# Mutating a nanobody against a bacterial ankyrin repeat protein

The target is a bacterial ankyrin repeat domain-containing protein: MVNREWLDATAAGDTTRVRALLDAGTNIDALDKHGQTALMNAARRGDAELVRLLVDRGANLDHTAKYRLTALMLAVINDRADVVRILVAAGADREMKGSKGHFARTPLQYAEEHGRAHLADILRSGT

The starting nanobody, numbered sequentially along its chain: QVQLVESGGGLVQPGRSLRLSCAASGYDDDILGMAWYRQAPGKQRELVASIFDGGSTYYADSVKGRFTISRDNGKNTVYLQMNSLKPEDTAVYYCNVDFDDYWGQGTQVTVSS

Modelled complex:
Amino acid sequence: MVNREWLDATAAGDTTRVRALLDAGTNIDALDKHGQTALMNAARRGDAELVRLLVDRGANLDHTAKYRLTALMLAVINDRADVVRILVAAGADREMKGSKGHFARTPLQYAEEHGRAHLADILRSGT
Amino acid sequence: QVQLVESGGGLVQPGRSLRLSCAASGYDDDILGMAWYRQAPGKQRELVASIFDGGSTYYADSVKGRFTISRDNGKNTVYLQMNSLKPEDTAVYYCNVDFDDYWGQGTQVTVSS
């Protein structure tokens, strides 16, 4: 069963409501219609506050969806440096490659090929 | 069946502008990003610019500051505004969805005096 309130709260970045829903037992890794977790959607849009909350509450860091992309890879693709730092510090898998085309890269390879030196520095150092 | 139709190319003098368009049809509602590539004679196709559903854009160094990628609401059309064109920009330009291997016929841009 899709939890509409969870999807709405996480899409809005409403961390107060997200905390309340997690405290009430909502599945932190619940998938939206595209097979994405809240962590993945927050990472894509650069919502570092929500990402930090979800990581601290034990979200699955390495769930994959379309093209075998993870939250970390989505953050790299969208140039979300604060999110990349949070996910790397939390131990997200840095070696997983997407399944096709320019997505068939590790996060570091993708960052280097797209001139994202600041992300490449984070991905190499773990910081 | 997917289809990509590029348009807006032409022959222009250096320093002029062109605006490319690409109509994408047959794709699902979960497109992550769209991009423009170009291929000059004797060279490999190269990424010029991309725009992703999170709003992030990328530009190759050779075009940064001169080209702007954008997309329509509804995500069925991507544009490339090309200002201050140089002879080095001469190429066939292709749009692309999600970095996949499907390509349309492209649109020729020629910058020559």
């Amino acid at each position: 069963m899709v939890n509409r309130e969870w999807l709405d709260a996480t899409a809005a970045g409403d961390t107060t409501r997200v905390r309340a829903l997690l405290d009430a037992g909502t599945n932190i890794d619940a998938l939206d219609k595209h097979g994405q977790t809240a962590l993945m959607n927050a990472a894509r849009r650069g919502d570092a506050e929500l990402v930090r909350l979800l990581v601290d509450r034990g979200a699955n860091l390495d769930h994959t969806a379309k093209y075998r992309l993870t939250a970390l890879m989505l953050a790299v693709i969208n140039d979300r440096a604060d999110v990349v730092r949070i996910l790397v510090a939390a131990g997200a898998d840095r070696e997983m490659k997407g399944s096709k085309g320019h997505f068939a890269r590790t996060p570091l390879q993708y960052a280097e090929e797209h001139g994202r030196a600041h992300l490449a520095d984070i991905l190499r150092s773990g910081t | 069946q997917v289809q990509l139709v590029e348009s807006g190319g032409g022959l222009v003098q250096p320093g002029r502008s062109l605006r490319l368009s690409c109509a994408a049809s047959g794709y699902d509602d979960d497109i992550l990003g769209m991009a423009w590539y170009r291929q000059a004679p004797g060279k490999q196709r190269e990424l010029v610019a991309s725009i992703f559903d999170g709003g992030s854009t990328y530009y190759a160094d050779s075009v940064k500051g001169r080209f702007t990628i954008s997309r329509d609401n509804g995500k069925n059309t991507v544009y490339l505004q090309m200002n201050s064109l140089k002879p080095e920009d001469t190429a066939v330009y292709y749009c692309n969805v999600d970095f996949d291997d499907y390509w349309g016929q492209g649109t020729q841009v020629t910058v020559s005096s």

All structures here are computed, so every effect on binding is a prediction rather than a measurement.

## Step 1: glycine 55 to proline

Changing glycine 55 to proline in the nanobody's CDR2 loop is predicted to weaken binding sharply. Gly55 only grazes the target's Asn78, yet the proline variant has no reliable pose. Proline restricts the backbone and lacks an amide hydrogen, which this loop may not tolerate. The starting design remains the parent for further mutations.

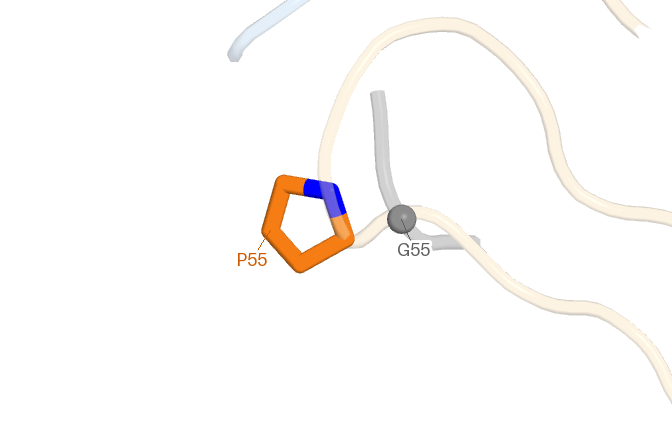
Glycine 55 to proline, with the old residue gray and the new orange; target residues, blue in these close-ups, are too distant to appear here. Throughout, dashed lines are the polar contacts of just the one model drawn; the text goes by what most predictions agree on, which may be fewer bonds.

## Step 2: threonine 57 to glutamine

Mutating threonine 57 to glutamine, also in CDR2, is expected to leave affinity about the same. Both residues hydrogen bond to the target's Arg116 through their backbone, which probably explains why the side chain matters little. The parent keeps Thr57.

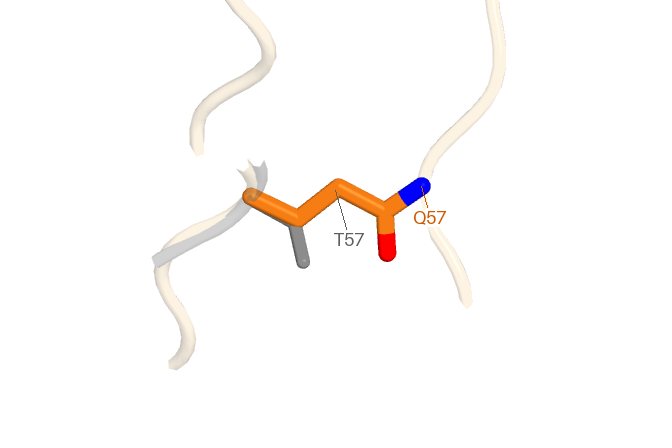
Threonine 57 to glutamine, with no target residue near enough to draw.

## Step 3: isoleucine 31 to valine, aspartate 100 to glutamate

Together, isoleucine 31 to valine in CDR1 and aspartate 100 to glutamate in CDR3 are predicted to boost binding. Val31, like the isoleucine, just brushes the target's Lys66. Asp100 has no lasting contact, whereas the longer Glu100 packs against and hydrogen bonds to the target's Tyr67 and forms a salt bridge with its Lys100.

Elsewhere, the nanobody's Asp29 gains a hydrogen bond to target His34, and its framework Tyr37 stops packing on target His102. Glutamate's reach is a plausible explanation, but neither mutation is tested alone. Both enter the new parent.

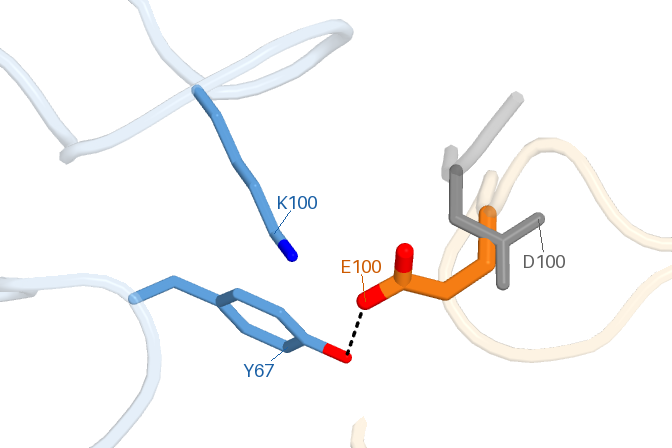
Aspartate 100 to glutamate, with the target's Tyr67 and Lys100.

## Step 4: tyrosine 58 to glutamine, aspartate 98 to glutamate

Pairing tyrosine 58 to glutamine in CDR2 with aspartate 98 to glutamate in CDR3 is expected to reduce affinity. Position 58 trades aromatic packing on the target's His114 for a hydrogen bond to that residue's backbone. Glu98 keeps aspartate's salt bridge to target Lys66, along with its packing and hydrogen bond to Tyr67.

The nanobody's Asp53 gains a hydrogen bond to target Asn78, but its Phe52, Thr57 and Glu100 lose links to Phe103, Arg116 and Tyr67, respectively. Either mutation could be responsible, and neither is kept.

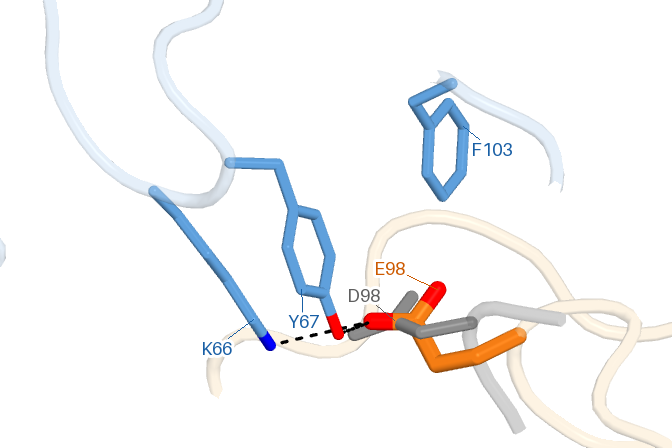
Aspartate 98 to glutamate, with the target's Lys66, Tyr67 and Phe103.

## Step 5: glutamate 100 to valine

Binding is predicted to diminish greatly when glutamate 100 becomes valine, and the model finds no convincing pose. Valine cannot supply glutamate's hydrogen bond to target Tyr67 or its salt bridge to target Lys100. Yet the original aspartate lacks those too, so lost contacts are not the whole explanation. Glu100 stays.

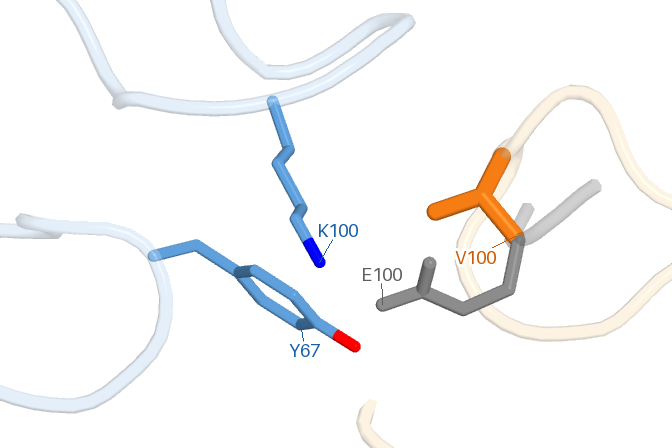
Glutamate 100 to valine, with the target's Tyr67 and Lys100.

## Step 6: leucine 32 to isoleucine

Swapping leucine 32 to isoleucine in CDR1 is expected to enhance affinity. In the parent, leucine packs against the target's Tyr67, while isoleucine also reaches Leu69 and Phe103. The two side chains are the same size, so branching nearer the backbone seems to fit this hydrophobic patch better.

In CDR2, Asp53 gains a hydrogen bond to target Asn78, while Phe52 loses its packing on Phe103 and Ser56 a hydrogen bond to Arg116. Ile32 is carried forward.

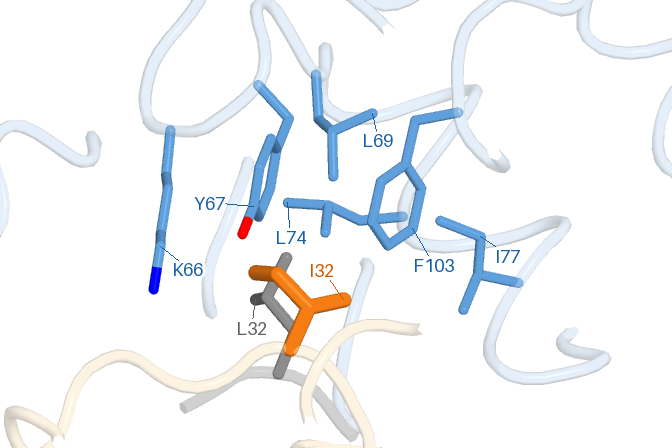
Leucine 32 to isoleucine, with target residues including Tyr67, Leu69 and Phe103.

## Step 7: aspartate 53 to proline

Changing aspartate 53 to proline in CDR2 is predicted to weaken binding severely. Aspartate packs against the target's Arg44, forms a salt bridge with it and hydrogen bonds to Asn78. With proline, the nanobody cannot be placed confidently, perhaps because the ring both removes polar groups and constrains the loop. The parent is unchanged.

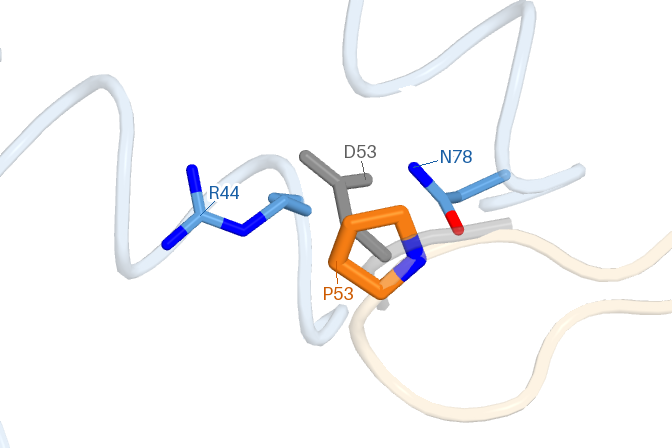
Aspartate 53 to proline, laid onto the parent's pose, with the target's Arg44 and Asn78.

## Step 8: phenylalanine 99 to arginine

A large reduction in affinity is expected from phenylalanine 99 to arginine in CDR3. Phenylalanine packs against the target's His102 and Phe103. Arginine keeps His102 and adds packing and a hydrogen bond to His114, but loses Phe103. A flexible, charged side chain appears to be a poor substitute for a ring on this aromatic surface, and Phe99 stays.

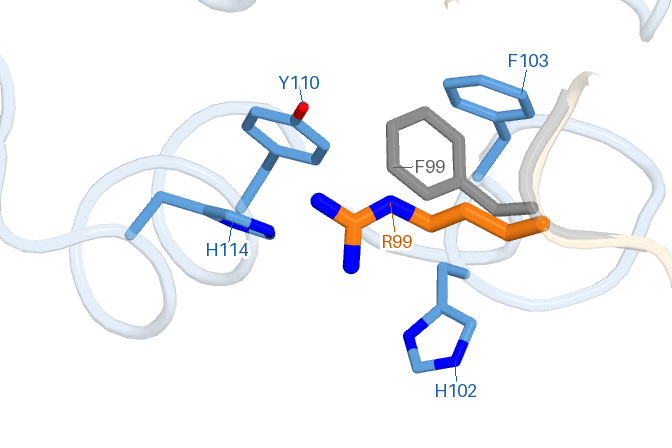
Phenylalanine 99 to arginine, with the target's His102, Phe103, Tyr110 and His114.

## Step 9: serine 56 to leucine

Mutating serine 56 to leucine in CDR2 is predicted to diminish binding substantially. Serine packs on the target's Asn78 and hydrogen bonds to its backbone. Leucine loses that bond and presses against both Asn78 and Asp79, while the nanobody's Phe99 loses its packing on target Phe103. The extra bulk may crowd this polar spot, and the mutation is dropped.

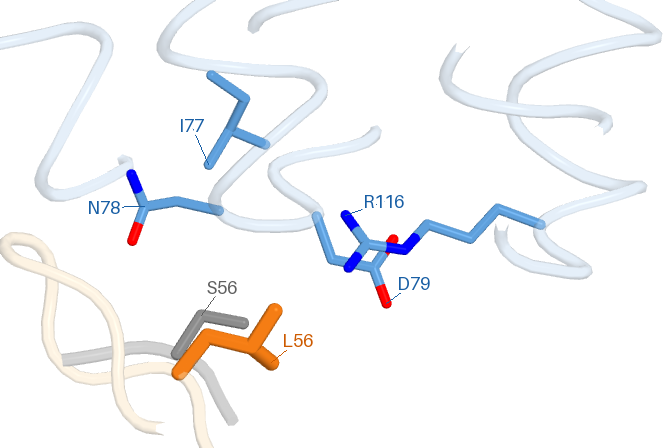
Serine 56 to leucine, with the target's Ile77, Asn78, Asp79 and Arg116.

## Step 10: aspartate 53 to glycine

With aspartate 53 to glycine, predicted binding is essentially unchanged. The salt bridge and packing with target Arg44 disappear, but glycine still hydrogen bonds to Asn78, now through its backbone. The nanobody's Ile32 gains packing on target Ile77, and its Gly54 loses a backbone bond to Arg80. The salt bridge thus looks dispensable if the loop can stay against Asn78. The parent retains Asp53.

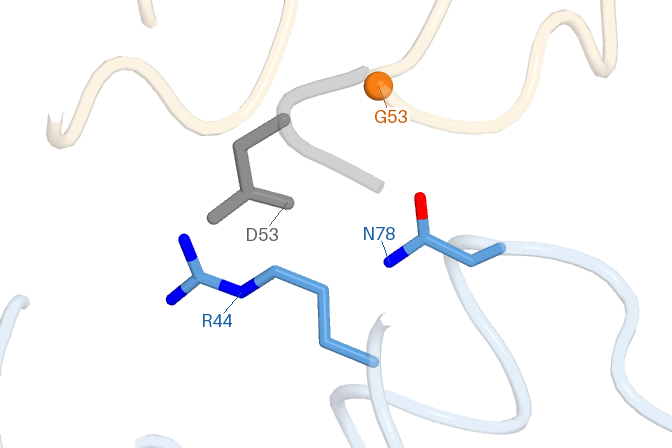
Aspartate 53 to glycine, with the target's Arg44 and Asn78.

## Step 11: serine 56 to glycine

Trimming serine 56 to glycine is predicted to strengthen binding. Serine's packing and hydrogen bond give way to a bond from glycine's own backbone to the target's Asn78. The neighboring Gly55 gains a backbone bond to Asn78 too, and the nanobody's Tyr58 now packs on target Gly115. Removing the side chain probably lets CDR2 settle closer to the target. This design becomes the parent.

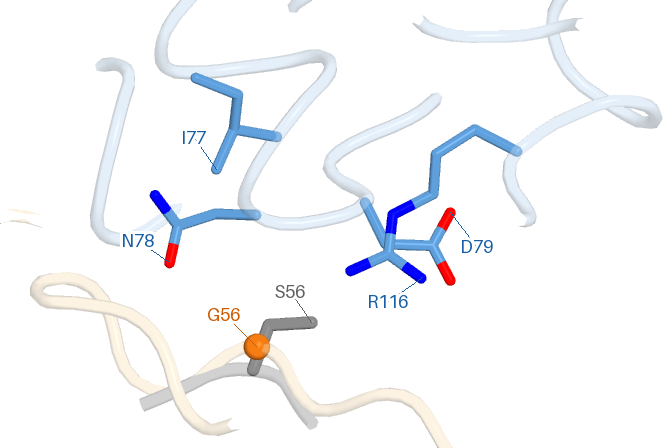
Serine 56 to glycine, with the target's Ile77, Asn78, Asp79 and Arg116.

## Step 12: glycine 56 to threonine

Changing glycine 56 to threonine is expected to reduce affinity steeply. In place of glycine's backbone bond, threonine hydrogen bonds to the backbone of target Asn78, as serine does, and packs on Asn78 and Asp79.

Three nanobody neighbors lose contacts: Gly55 its backbone bond to Asn78, Thr57 its backbone bond to Arg116, and Tyr58 its packing on Gly115. Even a small branched side chain seems to displace the loop, so Gly56 stays.

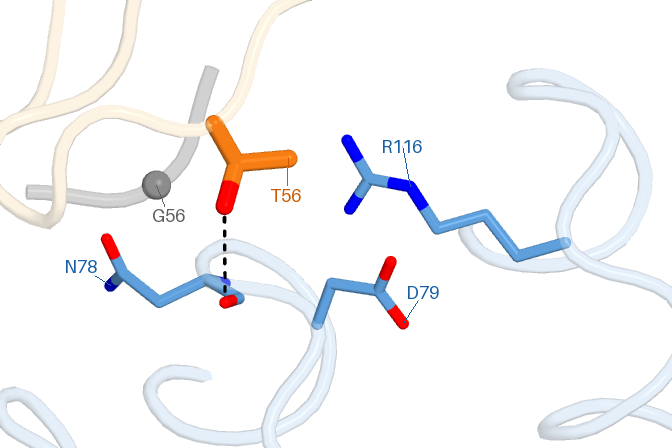
Glycine 56 to threonine, with the target's Asn78, Asp79 and Arg116.

## Step 13: glycine 56 to tyrosine

Binding is predicted to weaken with glycine 56 to tyrosine. The ring packs on the target's Asn78, Asp79 and Arg116, and the nanobody's Ile32 picks up Ile77. However, glycine's backbone bond is gone, along with the same three neighboring contacts that threonine costs. The added packing may explain why the penalty is milder despite the larger side chain. The parent keeps glycine.

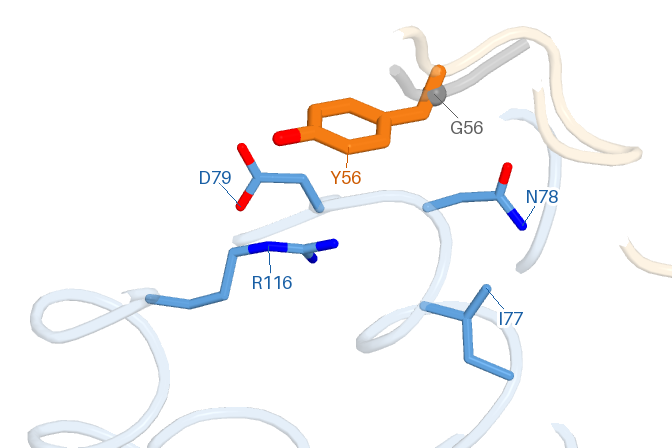
Glycine 56 to tyrosine, with the target's Ile77, Asn78, Asp79 and Arg116.

## Step 14: glycine 54 to leucine, phenylalanine 99 to methionine

Combining glycine 54 to leucine in CDR2 with phenylalanine 99 to methionine in CDR3 is predicted to diminish binding drastically, leaving no trustworthy pose. In the parent, Gly54 makes backbone hydrogen bonds to the target's Asn78 and Arg80, and Phe99 packs on its His102 and Phe103. Crowding the first site or removing the ring from the second could each do harm. Both mutations are discarded.

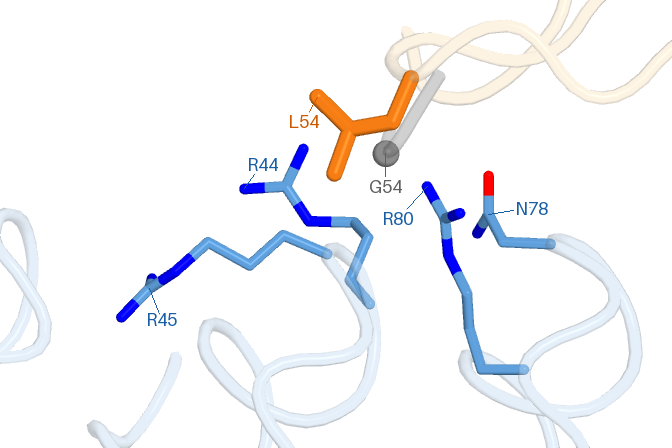
Glycine 54 to leucine, with the target's Arg44, Arg45, Asn78 and Arg80.

## Step 15: phenylalanine 52 to glutamine

Mutating phenylalanine 52 to glutamine in CDR2 is expected to reduce affinity considerably. Both residues pack on the target's Ile77, and the only contact lost is between nanobody Tyr58 and target Gly115. That hardly accounts for so large a drop, though a polar amide is probably a poorer partner for isoleucine than an aromatic ring. Phe52 remains.

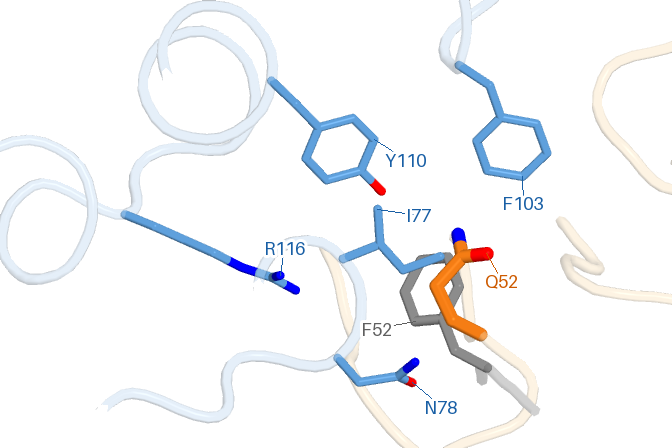
Phenylalanine 52 to glutamine, with target residues including Ile77 and Phe103.

## Step 16: aspartate 53 to glutamate

Lengthening aspartate 53 to glutamate is predicted to weaken binding markedly. Glutamate preserves the packing and salt bridge with target Arg44 but loses the hydrogen bond to Asn78, and the nanobody's Tyr58 loses its packing on Gly115. Since glycine is tolerated here, the loop's fit against Asn78 appears to matter more than charge. The parent keeps Asp53.

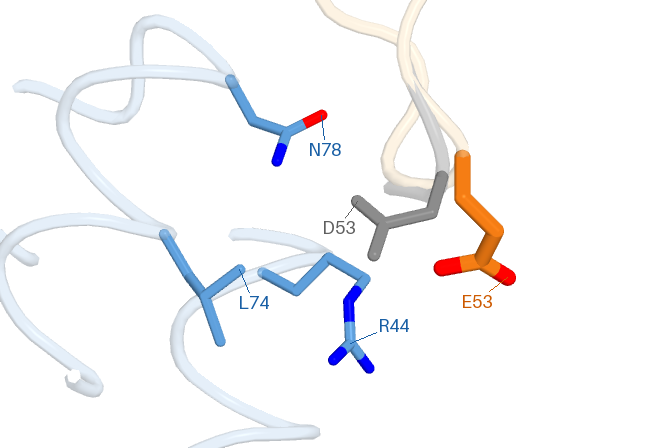
Aspartate 53 to glutamate, with the target's Arg44, Leu74 and Asn78.

## Step 17: aspartate 30 to tryptophan, glutamate 100 to leucine

Affinity is expected to be reduced by aspartate 30 to tryptophan in CDR1 together with glutamate 100 to leucine in CDR3. Tryptophan keeps the packing on target His34 and Lys66 and the backbone bond to Lys66, and reaches Gln36 and Arg44, but gives up the Lys66 salt bridge. Leu100 packs on target Lys100, whereas Glu100 only skims that residue and Tyr67 in this parent.

The nanobody's Asp29 also loses its salt bridge to Lys33 and hydrogen bond to His34, and its Asp53 loses the bond to Asn78. Extra packing apparently cannot repay these polar losses, although the two mutations' effects cannot be separated. Neither is kept.

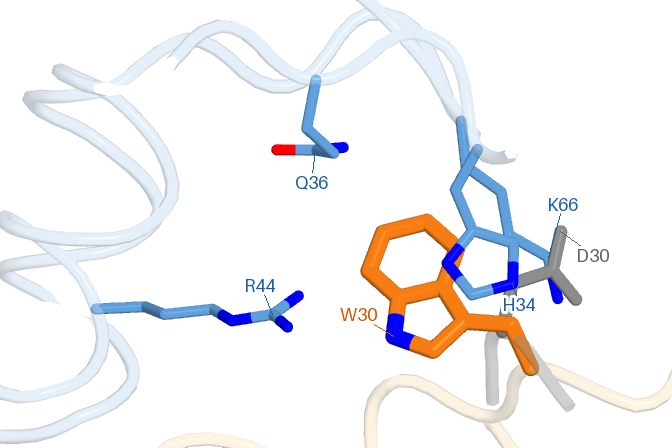
Aspartate 30 to tryptophan, with the target's His34, Gln36, Arg44 and Lys66.

## Step 18: glycine 54 to aspartate

Changing glycine 54 to aspartate is predicted to diminish binding heavily, and no dependable pose emerges. An acid might seem suited to the target's nearby arginines, but glycine's backbone bonds to Asn78 and Arg80 may need a spacing or conformation that a side chain disrupts. This also suggests that Leu54 could have been enough to cause the loss in step 14. Gly54 stays.

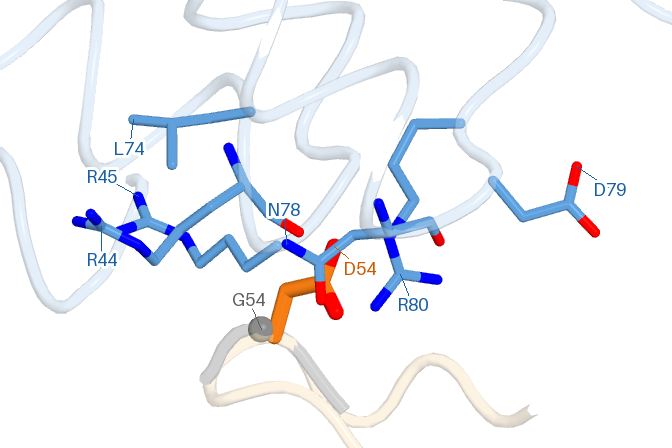
Glycine 54 to aspartate, laid onto the parent's pose, with target residues including Arg44, Asn78 and Arg80.

## The final design

The best design is the parent from step 11: QVQLVESGGGLVQPGRSLRLSCAASGYDDDVIGMAWYRQAPGKQRELVASIFDGGGTYYADSVKGRFTISRDNGKNTVYLQMNSLKPEDTAVYYCNVDFEDYWGQGTQVTVSS

It carries isoleucine 31 to valine, leucine 32 to isoleucine, serine 56 to glycine and aspartate 100 to glutamate. It is predicted to bind far more strongly than the starting nanobody, with a confidently modeled interface.

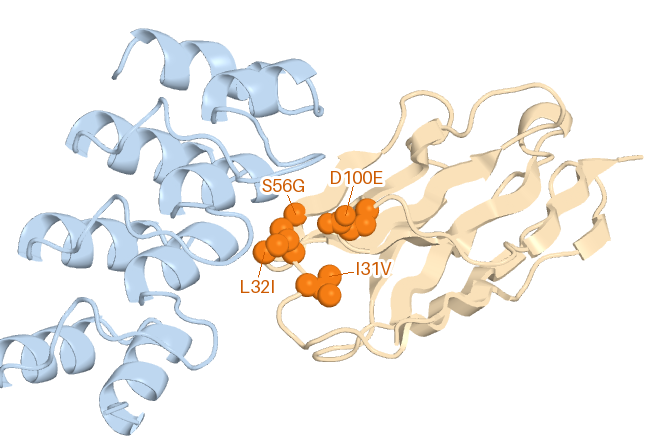
The final complex, with the target pale blue, the nanobody pale orange and side chains that differ from the start as orange spheres.

## What this target wants

Around the target's Asn78, the predictions favor close backbone contact. Nanobody glycines 54, 55 and 56 all hydrogen bond to it, and Gly54 also reaches Arg80. Position 53 accepts aspartate or glycine, while position 57, which meets Arg116 through its backbone, accepts threonine or glutamine.

The nonpolar surfaces favor well-fitted hydrophobic side chains: nanobody Ile32 against target Tyr67, Leu69 and Phe103, Phe52 against Ile77, and Phe99 against His102 and Phe103. The best design also keeps Tyr58 against target Gly115.

Acidic residues face the target's lysines, with nanobody Asp29 paired to Lys33 and both Asp30 and Asp98 to Lys66, though none of these is mutated alone. At nanobody position 100, glutamate fares much better than valine, even though its contacts are faint in the final model.

The predictions argue against proline at 53 or 55, glutamate at 53, added side chains at 54 or 56, and polar replacements for the phenylalanines at 52 and 99. Even a mutation that adds packing tends to fare poorly when it disturbs the hydrogen bonds of its neighbors.